# Nanobody replacements against a Clostridioides DUF4116 domain-containing protein

Target sequence (possibly a single domain of the protein): MAVMRDGVALKHVKEQTSRICIEAVRQTGSALRYVKNQTKEICLIAVKENPYSIVYMKNQTPELCLIAVKQNGLALKFIIEQTDEICREALKQNKYAIRYVKDKDKYEKIFDIRYLKKQKDVNEVIAIKENGKWLFTIGCQRNITKDEFIRRIYNKGGGFDLKKGINVHRKIYLDFLNRFN

Starting nanobody, numbered sequentially along the chain: QVQLQESGGGLVQAGGSLRLSCAASGSTDDAVLYGWYRQAPGKEREFVAGINVAGLTSYADSVKGRFTISRDNAKNTVYLQMNSLKPEDTAVYYCAVFILDPSGRGLSGFALKEYWGQGTQVTVSS

The predicted pose of the binder on its target:
């Protein structure tokens, strides 16, 4: 069987015909990792079946990258060379792709996104403006309001510095939040 | 589970060279991306170089032509060759590997696990 769940059987096929590779990639995009000759046709089929299969490609042409991010902007995380067009299309599809943009500052104002990077004991925060209102995503909390975020910053048990009466990690979050109305 | 062991940092004169190594313990069969990042004092951590599982590379503009990322599958090691070093290359350099979470379902259902090294100091004196 040339087509297994993760395509491992493809490793052991003596002659990888186009038909065998296409069948494997249609069943699971990860089979692309075992395809010896990644033709344009096989790559197109893989990326249309699963945009994340871009990660296994030996050549991430602009055409393949654009097909990937137009289907799922989060595929940007697997694209090695991020052109302006690829980043813009990823962010049009999904603003949370900002997490994976190498040059975030360029796109934050354009797409009404603000990003706080992950630091020691500080979670990343993604702020997105929806219907005129800023919503925040942090850890497992998605699309919470500024007021709700502030309430959670002051909850007991997180990195509290008793000498200052506020958590030093809370200061980083509060400084970030001061940028919003 | 993967652990990363960095080596090769140190003090070097401007114009000199260093080779950083990042040895991964455990299997990297599910690794999809490897990267080098750096953080200078008072600055944010920034991308330096990346290599995907298929060998495709990318570099920050500031290091193109001077730095080369490579992988040795037999040693399970990722390298960063740094040539023509400048004082502005002074930073703590971090290795990262990005691995598919085995609890996911193929590519479309997975989460990425990030593994980071402890960092190695590179200091370039003028």
């Amino acid at each position: 069987m040339a087509v297994m769940r993760d395509g491992v059987a493809l490793k052991h096929v003596k002659e990888q015909t186009s038909r065998i590779c296409i069948e494997a990639v249609r069943q699971t995009g990860s089979a692309l990792r075992y395809v010896k000759n990644q033709t344009k046709e096989i790559c197109l089929i893989a990326v249309k079946e699963n945009p994340y299969s871009i990660v296994y490609m030996k050549n991430q042409t602009p055409e393949l990258c654009l097909i990937a991010v137009k289907q799922n902007g989060l595929a940007l995380k697997f694209i090695i060379e991020q052109t302006d067009e690829i980043c813009r299309e990823a962010l049009k599809q999904n603003k949370y792709a900002i997490r994976y943009v190498k040059d975030k500052d360029k796109y934050e104002k354009i797409f009404d996104i603000r990003y706080l990077k992950k630091q020691k004991d500080v979670n990343e925060v993604i702020a997105i403006k929806e219907n005129g209102k800023w919503l925040f995503t942090i850890g497992c909390q998605r699309n919470i309001t500024k007021d709700e975020f502030i309430r959670r910053i002051y909850n007991k048990g997180g990195g509290f510095d008793l000498k200052k009466g506020i958590n030093v990690h809370r200061k980083i979050y509060l400084d970030f939040l001061n940028r919003f109305n | 589970q993967v652990q990363l062991q960095e080596s090769g940092g140190g003090l070097v004169q401007a114009g000199g060279s260093l080779r950083l190594s990042c040895a991964a313990s455990g299997s990297t069969d599910d690794a999809v991306l490897y990267g080098w990042y750096r953080q200078a004092p008072g600055k944010e951590r920034e991308f330096v170089a990346g290599i995907n599982v298929a060998g495709l590379t990318s570099y920050a503009d500031s290091v193109k032509g001077r730095f080369t990322i490579s992988r040795d599958n037999a040693k399970n090691t990722v390298y960063l060759q740094m040539n023509s070093l400048k004082p502005e290359d002074t930073a703590v350099y971090y290795c990262a590997v990005f691995i598919l979470d085995p609890s996911g379902r193929g590519l479309s259902g997975f989460a990425l696990k990030e593994y980071w090294g402890q960092g190695t100091q590179v200091t370039v004196s003028s």

All structures and outcomes here come from computational prediction, not from measurement.

## Leu33 to Tyr

In the starting design, the first reference, Leu33 of CDR1 rests against target Phe78. The Tyr33 candidate is dropped, as it is predicted to bind worse. It cannot be placed reliably on the target, perhaps because the larger ring crowds Phe78.

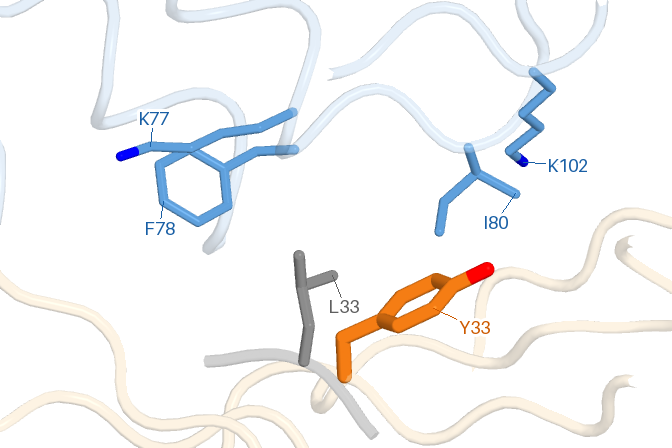
Leu33 to Tyr near target Phe78 and Ile80, with the old side chain gray, the new one orange and target residues blue. Here and below, any dashes link polar atoms that lie close in one sampled model; a bond that most other predictions lack is treated as absent in the text.

## Leu107 to Gly and Phe110 to Glu

Both CDR3 residues lie against target Tyr52. There is reason to expect that replacing them together strengthens binding, and this candidate becomes the reference. Gly107 only grazes target Tyr52 and Asn72, and Glu110 makes no consistent contact. Binder Leu100 takes over at Tyr52, while binder Asp30 loses its salt bridge to target Arg33. Shedding bulk may let the loop settle better, but neither replacement can be credited alone.

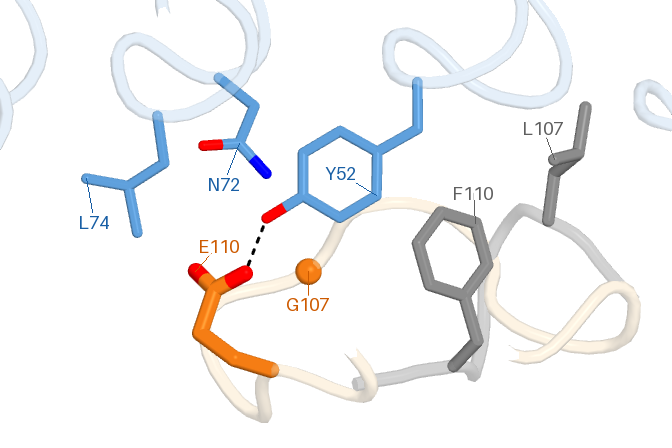
Leu107 to Gly and Phe110 to Glu near target Tyr52, Asn72 and Leu74, with the old binder laid onto the new pose.

## Arg105 to Asn

Arg105 in CDR3 brushes target Glu49, Asn50 and Pro51. The predicted effect of Asn on binding is neutral, so the reference stands. Asn105 just reaches target Asn50, and the position seems too peripheral to matter much.

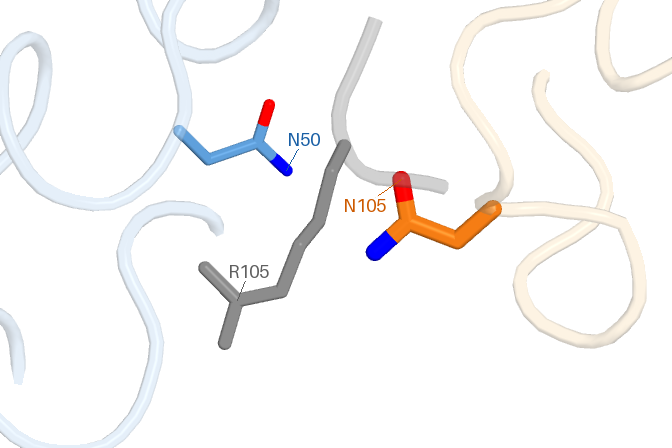
Arg105 to Asn beside target Asn50, with the old binder laid onto the new pose.

## Val32 to Lys

Val32 in CDR1 nestles among target Val55, Tyr56 and Phe78. The Lys32 candidate is predicted to bind worse and is set aside. Lysine still meets Val55 and Phe78 and hydrogen-bonds to Tyr56, but its charge comes close to target Arg33. The pose shifts, and binder Asp29 loses its backbone hydrogen bond to that arginine. Repulsion beside a hydrophobic patch is the likely cost.

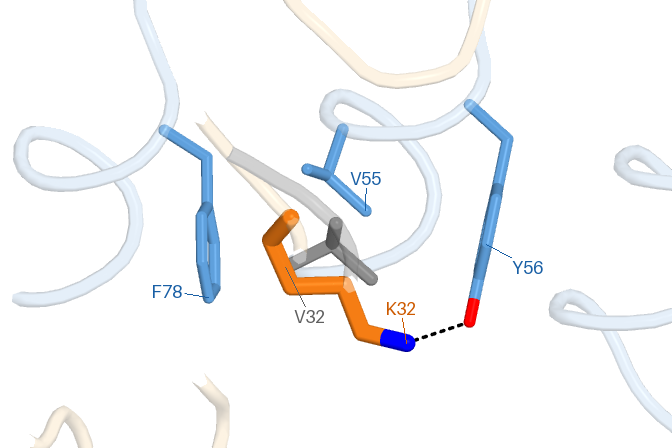
Val32 to Lys among target Val55, Tyr56 and Phe78.

## Val53 to Leu and Arg105 to Lys

Val53 in CDR2 contacts target Tyr56, while Arg105 skims target Glu49, Asn50 and Pro51. This pair is expected to make binding far weaker and is not kept. No dependable pose emerges. Since position 105 tolerates Asn, crowding by Leu53 is the likelier cause, though it is not tested alone.

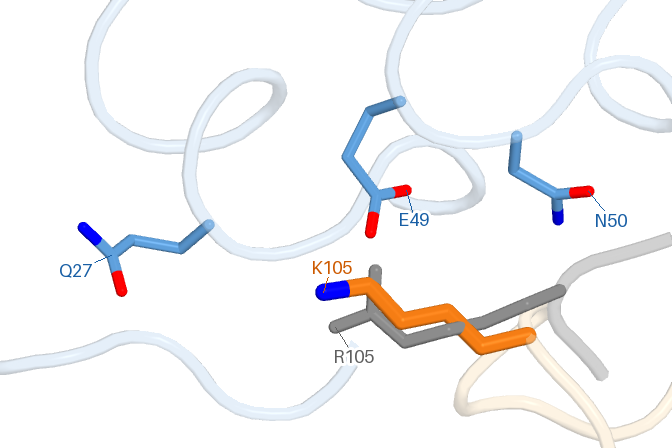
Arg105 to Lys near target Gln27, Glu49 and Asn50.

## Leu56 to Ile and Gly107 to Phe

Leu56 in CDR2 lies against target Gln60 and Ile80, and Gly107 grazes target Tyr52 and Asn72. The modelled effect on binding is a large reduction, leaving the reference unchanged. The nanobody's placement becomes uncertain. Earlier branching at 56 or renewed bulk at 107 could each be responsible.

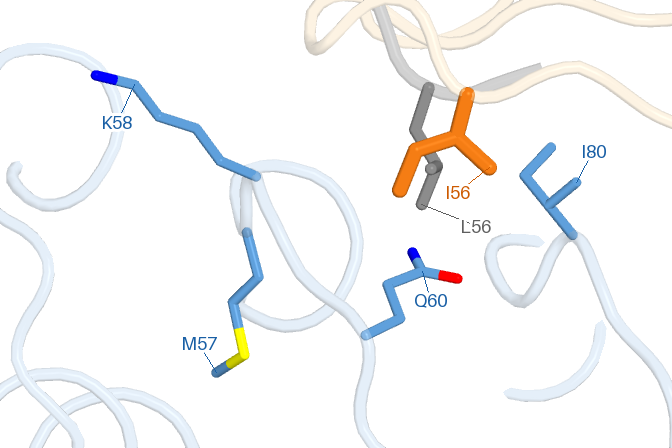
Leu56 to Ile near target Lys58, Gln60 and Ile80.

## Phe98 to Trp

Phe98 in CDR3 leans on target Lys77. The Trp98 candidate brings no predicted gain or loss and is not carried forward. Tryptophan keeps that contact, and binder Asp30 regains its salt bridge to target Arg33. A larger ring apparently offers the lysine nothing more.

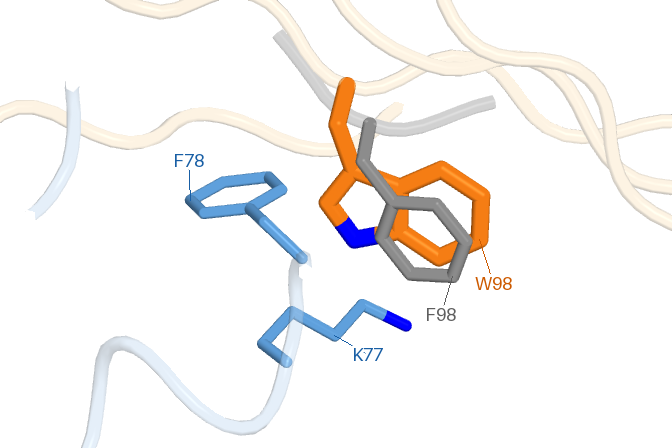
Phe98 to Trp beside target Lys77 and Phe78.

## Ser58 to Pro

Ser58 in CDR2 touches target Ile80 and hydrogen-bonds to its backbone and to target Glu81. There is reason to expect that Pro makes binding far weaker, so serine stays. The complex cannot be modelled with confidence. Proline lacks the hydroxyl and backbone NH, so it probably removes hydrogen bonds and may distort the strand.

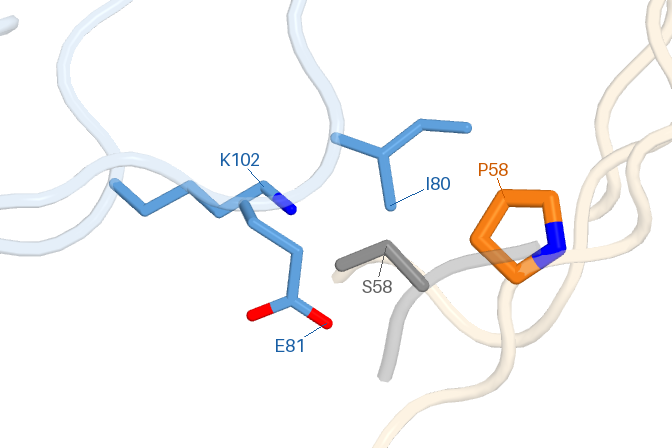
Ser58 to Pro near target Ile80, Glu81 and Lys102.

## Leu56 to Phe

Here Leu56, against target Gln60 and Ile80, is replaced alone. The predicted effect on binding is a reduction, and the reference holds. Phe56 also reaches target Lys58 and Asn59, but the pose shifts. Binder Leu33 and Ser58 gain packing with target Ile80 and Glu81 respectively, while binder Phe98 and Leu100 leave target Lys77 and Tyr52. The ring seems to fit only at the expense of contacts elsewhere.

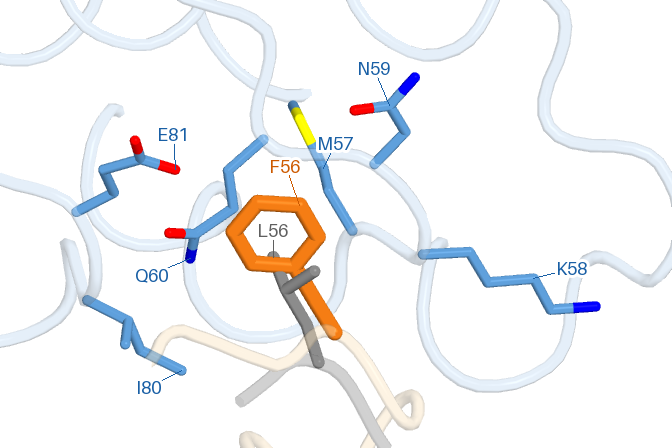
Leu56 to Phe near target Lys58, Asn59, Gln60 and Ile80.

## Thr57 to Val

Thr57 in CDR2 makes only glancing contact with target Ile80. The Val57 candidate is predicted to bind about as well and is not adopted. Valine touches Ile80 just as lightly, suggesting that the hydroxyl contributes little.

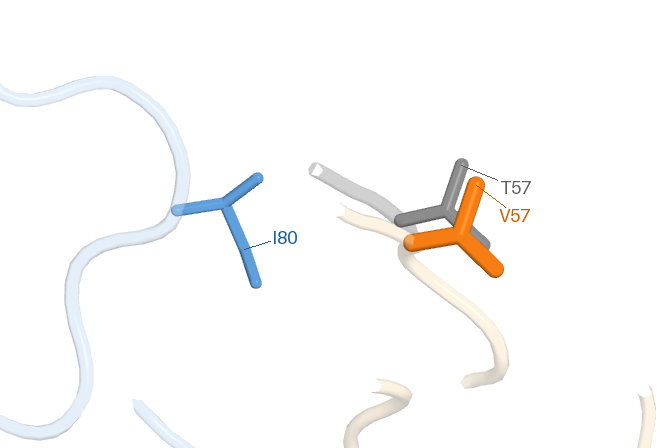
Thr57 to Val beside target Ile80.

## Leu56 to Arg and Tyr59 to Ile

Leu56 meets target Gln60 and Ile80, whereas its CDR2 neighbor Tyr59 has no lasting target contact. Binding is expected to be far weaker with this pair, which is discarded. No reliable pose is found. A long, positive side chain may be unwelcome near target Lys58, but Ile59 could also disturb the nanobody itself.

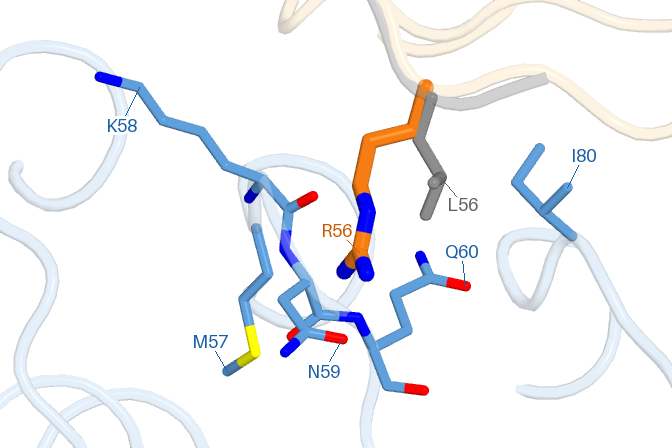
Leu56 to Arg near target Lys58, Gln60 and Ile80, with the candidate laid onto the earlier design's pose.

## Asn52 to Arg and Leu100 to Trp

Asn52 in CDR2 hydrogen-bonds to the backbone of target Val55 and Met57, and Leu100 in CDR3 contacts target Tyr52 and Phe78. The computed effect on binding is a large reduction, so neither replacement is kept. The model gives no trustworthy arrangement. Both add bulk at close contacts, and either might overfill the interface.

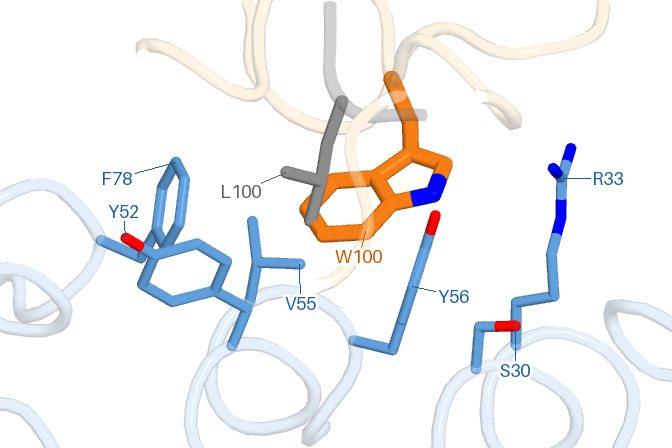
Leu100 to Trp near target Tyr52, Val55, Tyr56 and Phe78.

## Phe98 to Asp

Phe98 still rests against target Lys77. The Asp98 candidate is predicted to bind far better and becomes the reference. Aspartate forms a salt bridge with Lys77 and also contacts target Phe78. Since Trp changes little here, charge pairing probably matters more than size.

Elsewhere, binder Asp30 regains its bridge to target Arg33, and framework Glu44 trades contact with target Lys117 for a salt bridge to target Arg179. Binder Leu56 reaches target Lys58, while binder Asn52 loses its bond to target Met57.

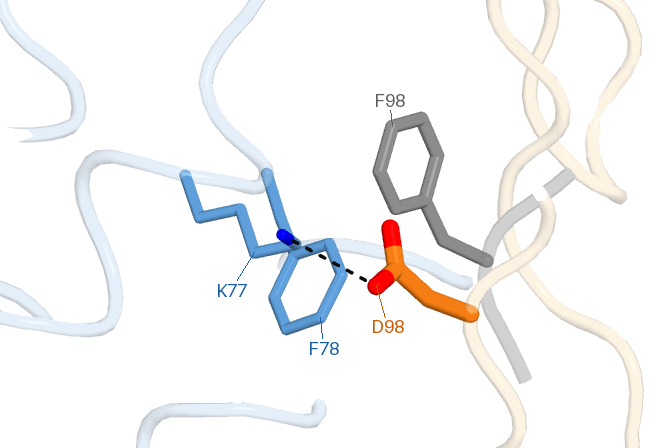
Phe98 to Asp beside target Lys77 and Phe78.

## Asn52 to Leu

Asn52 now hydrogen-bonds only to the backbone of target Val55. There is reason to expect that Leu strengthens binding, and this candidate is the new reference. Leu52 fits against target Val55, Phe78 and Ile80, and binder Ala54 gains contact with target Tyr56. Binder Asp98 loses packing with target Lys77 but keeps the salt bridge. Filling this hydrophobic patch with a moderate, uncharged side chain likely outweighs the lost hydrogen bond.

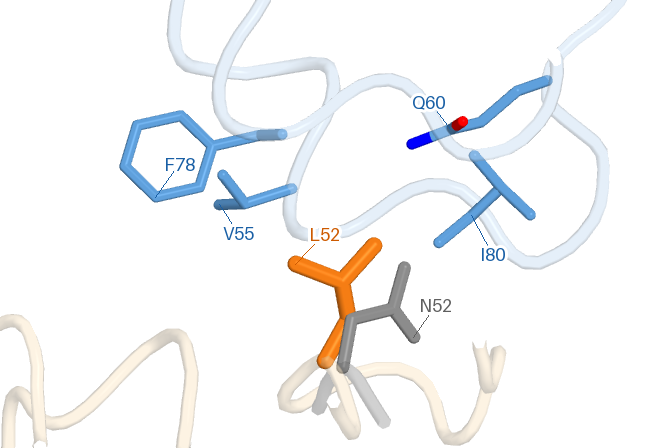
Asn52 to Leu among target Val55, Phe78 and Ile80.

## Leu56 to Tyr

Leu56 now contacts target Lys58, Gln60 and Ile80. The predicted effect of Tyr on binding is a reduction, so leucine stays. Tyr56 keeps those partners and adds a hydrogen bond to the Lys58 backbone, but binder Ala54 and Ser58 lose packing with target Tyr56 and Ile80. As with Phe, the ring appears to displace other contacts.

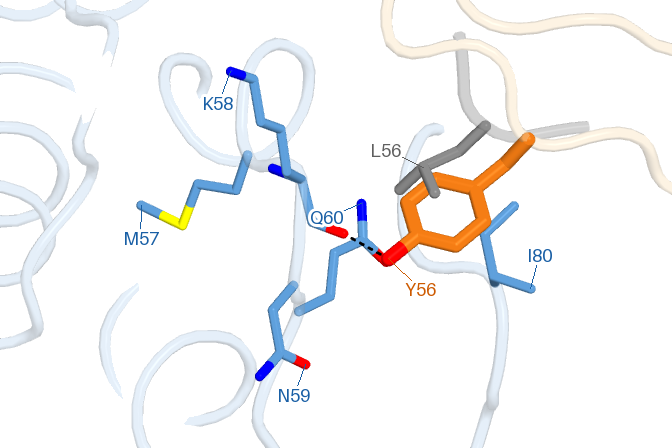
Leu56 to Tyr near target Lys58, Gln60 and Ile80.

## The overall best and what the target wants

The best design carries Asn52 to Leu, Phe98 to Asp, Leu107 to Gly and Phe110 to Glu. It is predicted to bind far better than the start, with a confidently modelled interface.

Final sequence: QVQLQESGGGLVQAGGSLRLSCAASGSTDDAVLYGWYRQAPGKEREFVAGILVAGLTSYADSVKGRFTISRDNAKNTVYLQMNSLKPEDTAVYYCAVDILDPSGRGGSGEALKEYWGQGTQVTVSS

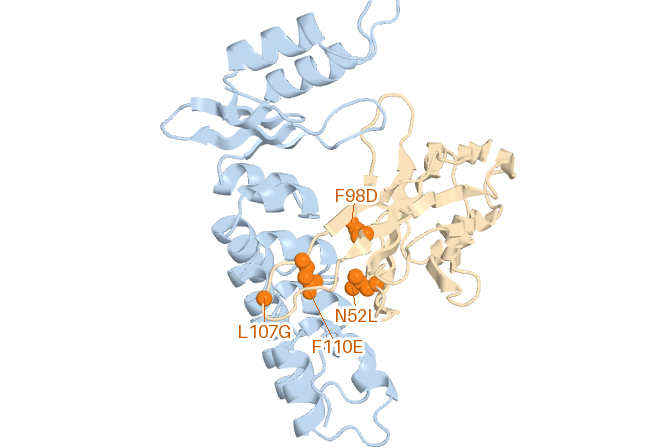
The final complex, with the target pale blue, the binder pale orange and the side chains that differ from the start as orange spheres.

The predictions favor small to medium aliphatic side chains over the target's hydrophobic surface. Binder Val32, Leu33, Leu52, Val53, Ala54, Leu56, Leu100 and Leu112 together cover target Tyr52, Val55, Tyr56, Phe78 and Ile80. Around that surface, they favor acids facing the target's basic residues: binder Asp98 and Glu114 pair with Lys77, and binder Asp30 with Arg33. Binder Ser58 supplies a small polar contact, touching target Ile80 and hydrogen-bonding to target Lys102. Gly107 and Glu110 are supported only as a pair, and positions 57 and 105 show some tolerance.

The predictions disfavor aromatic rings at binder positions 33 and 56, positive charge at 32 and proline at 58. Extra bulk at 53, 100 and 107 and arginine at 52 or 56 are also suspect, though each appears only alongside another replacement.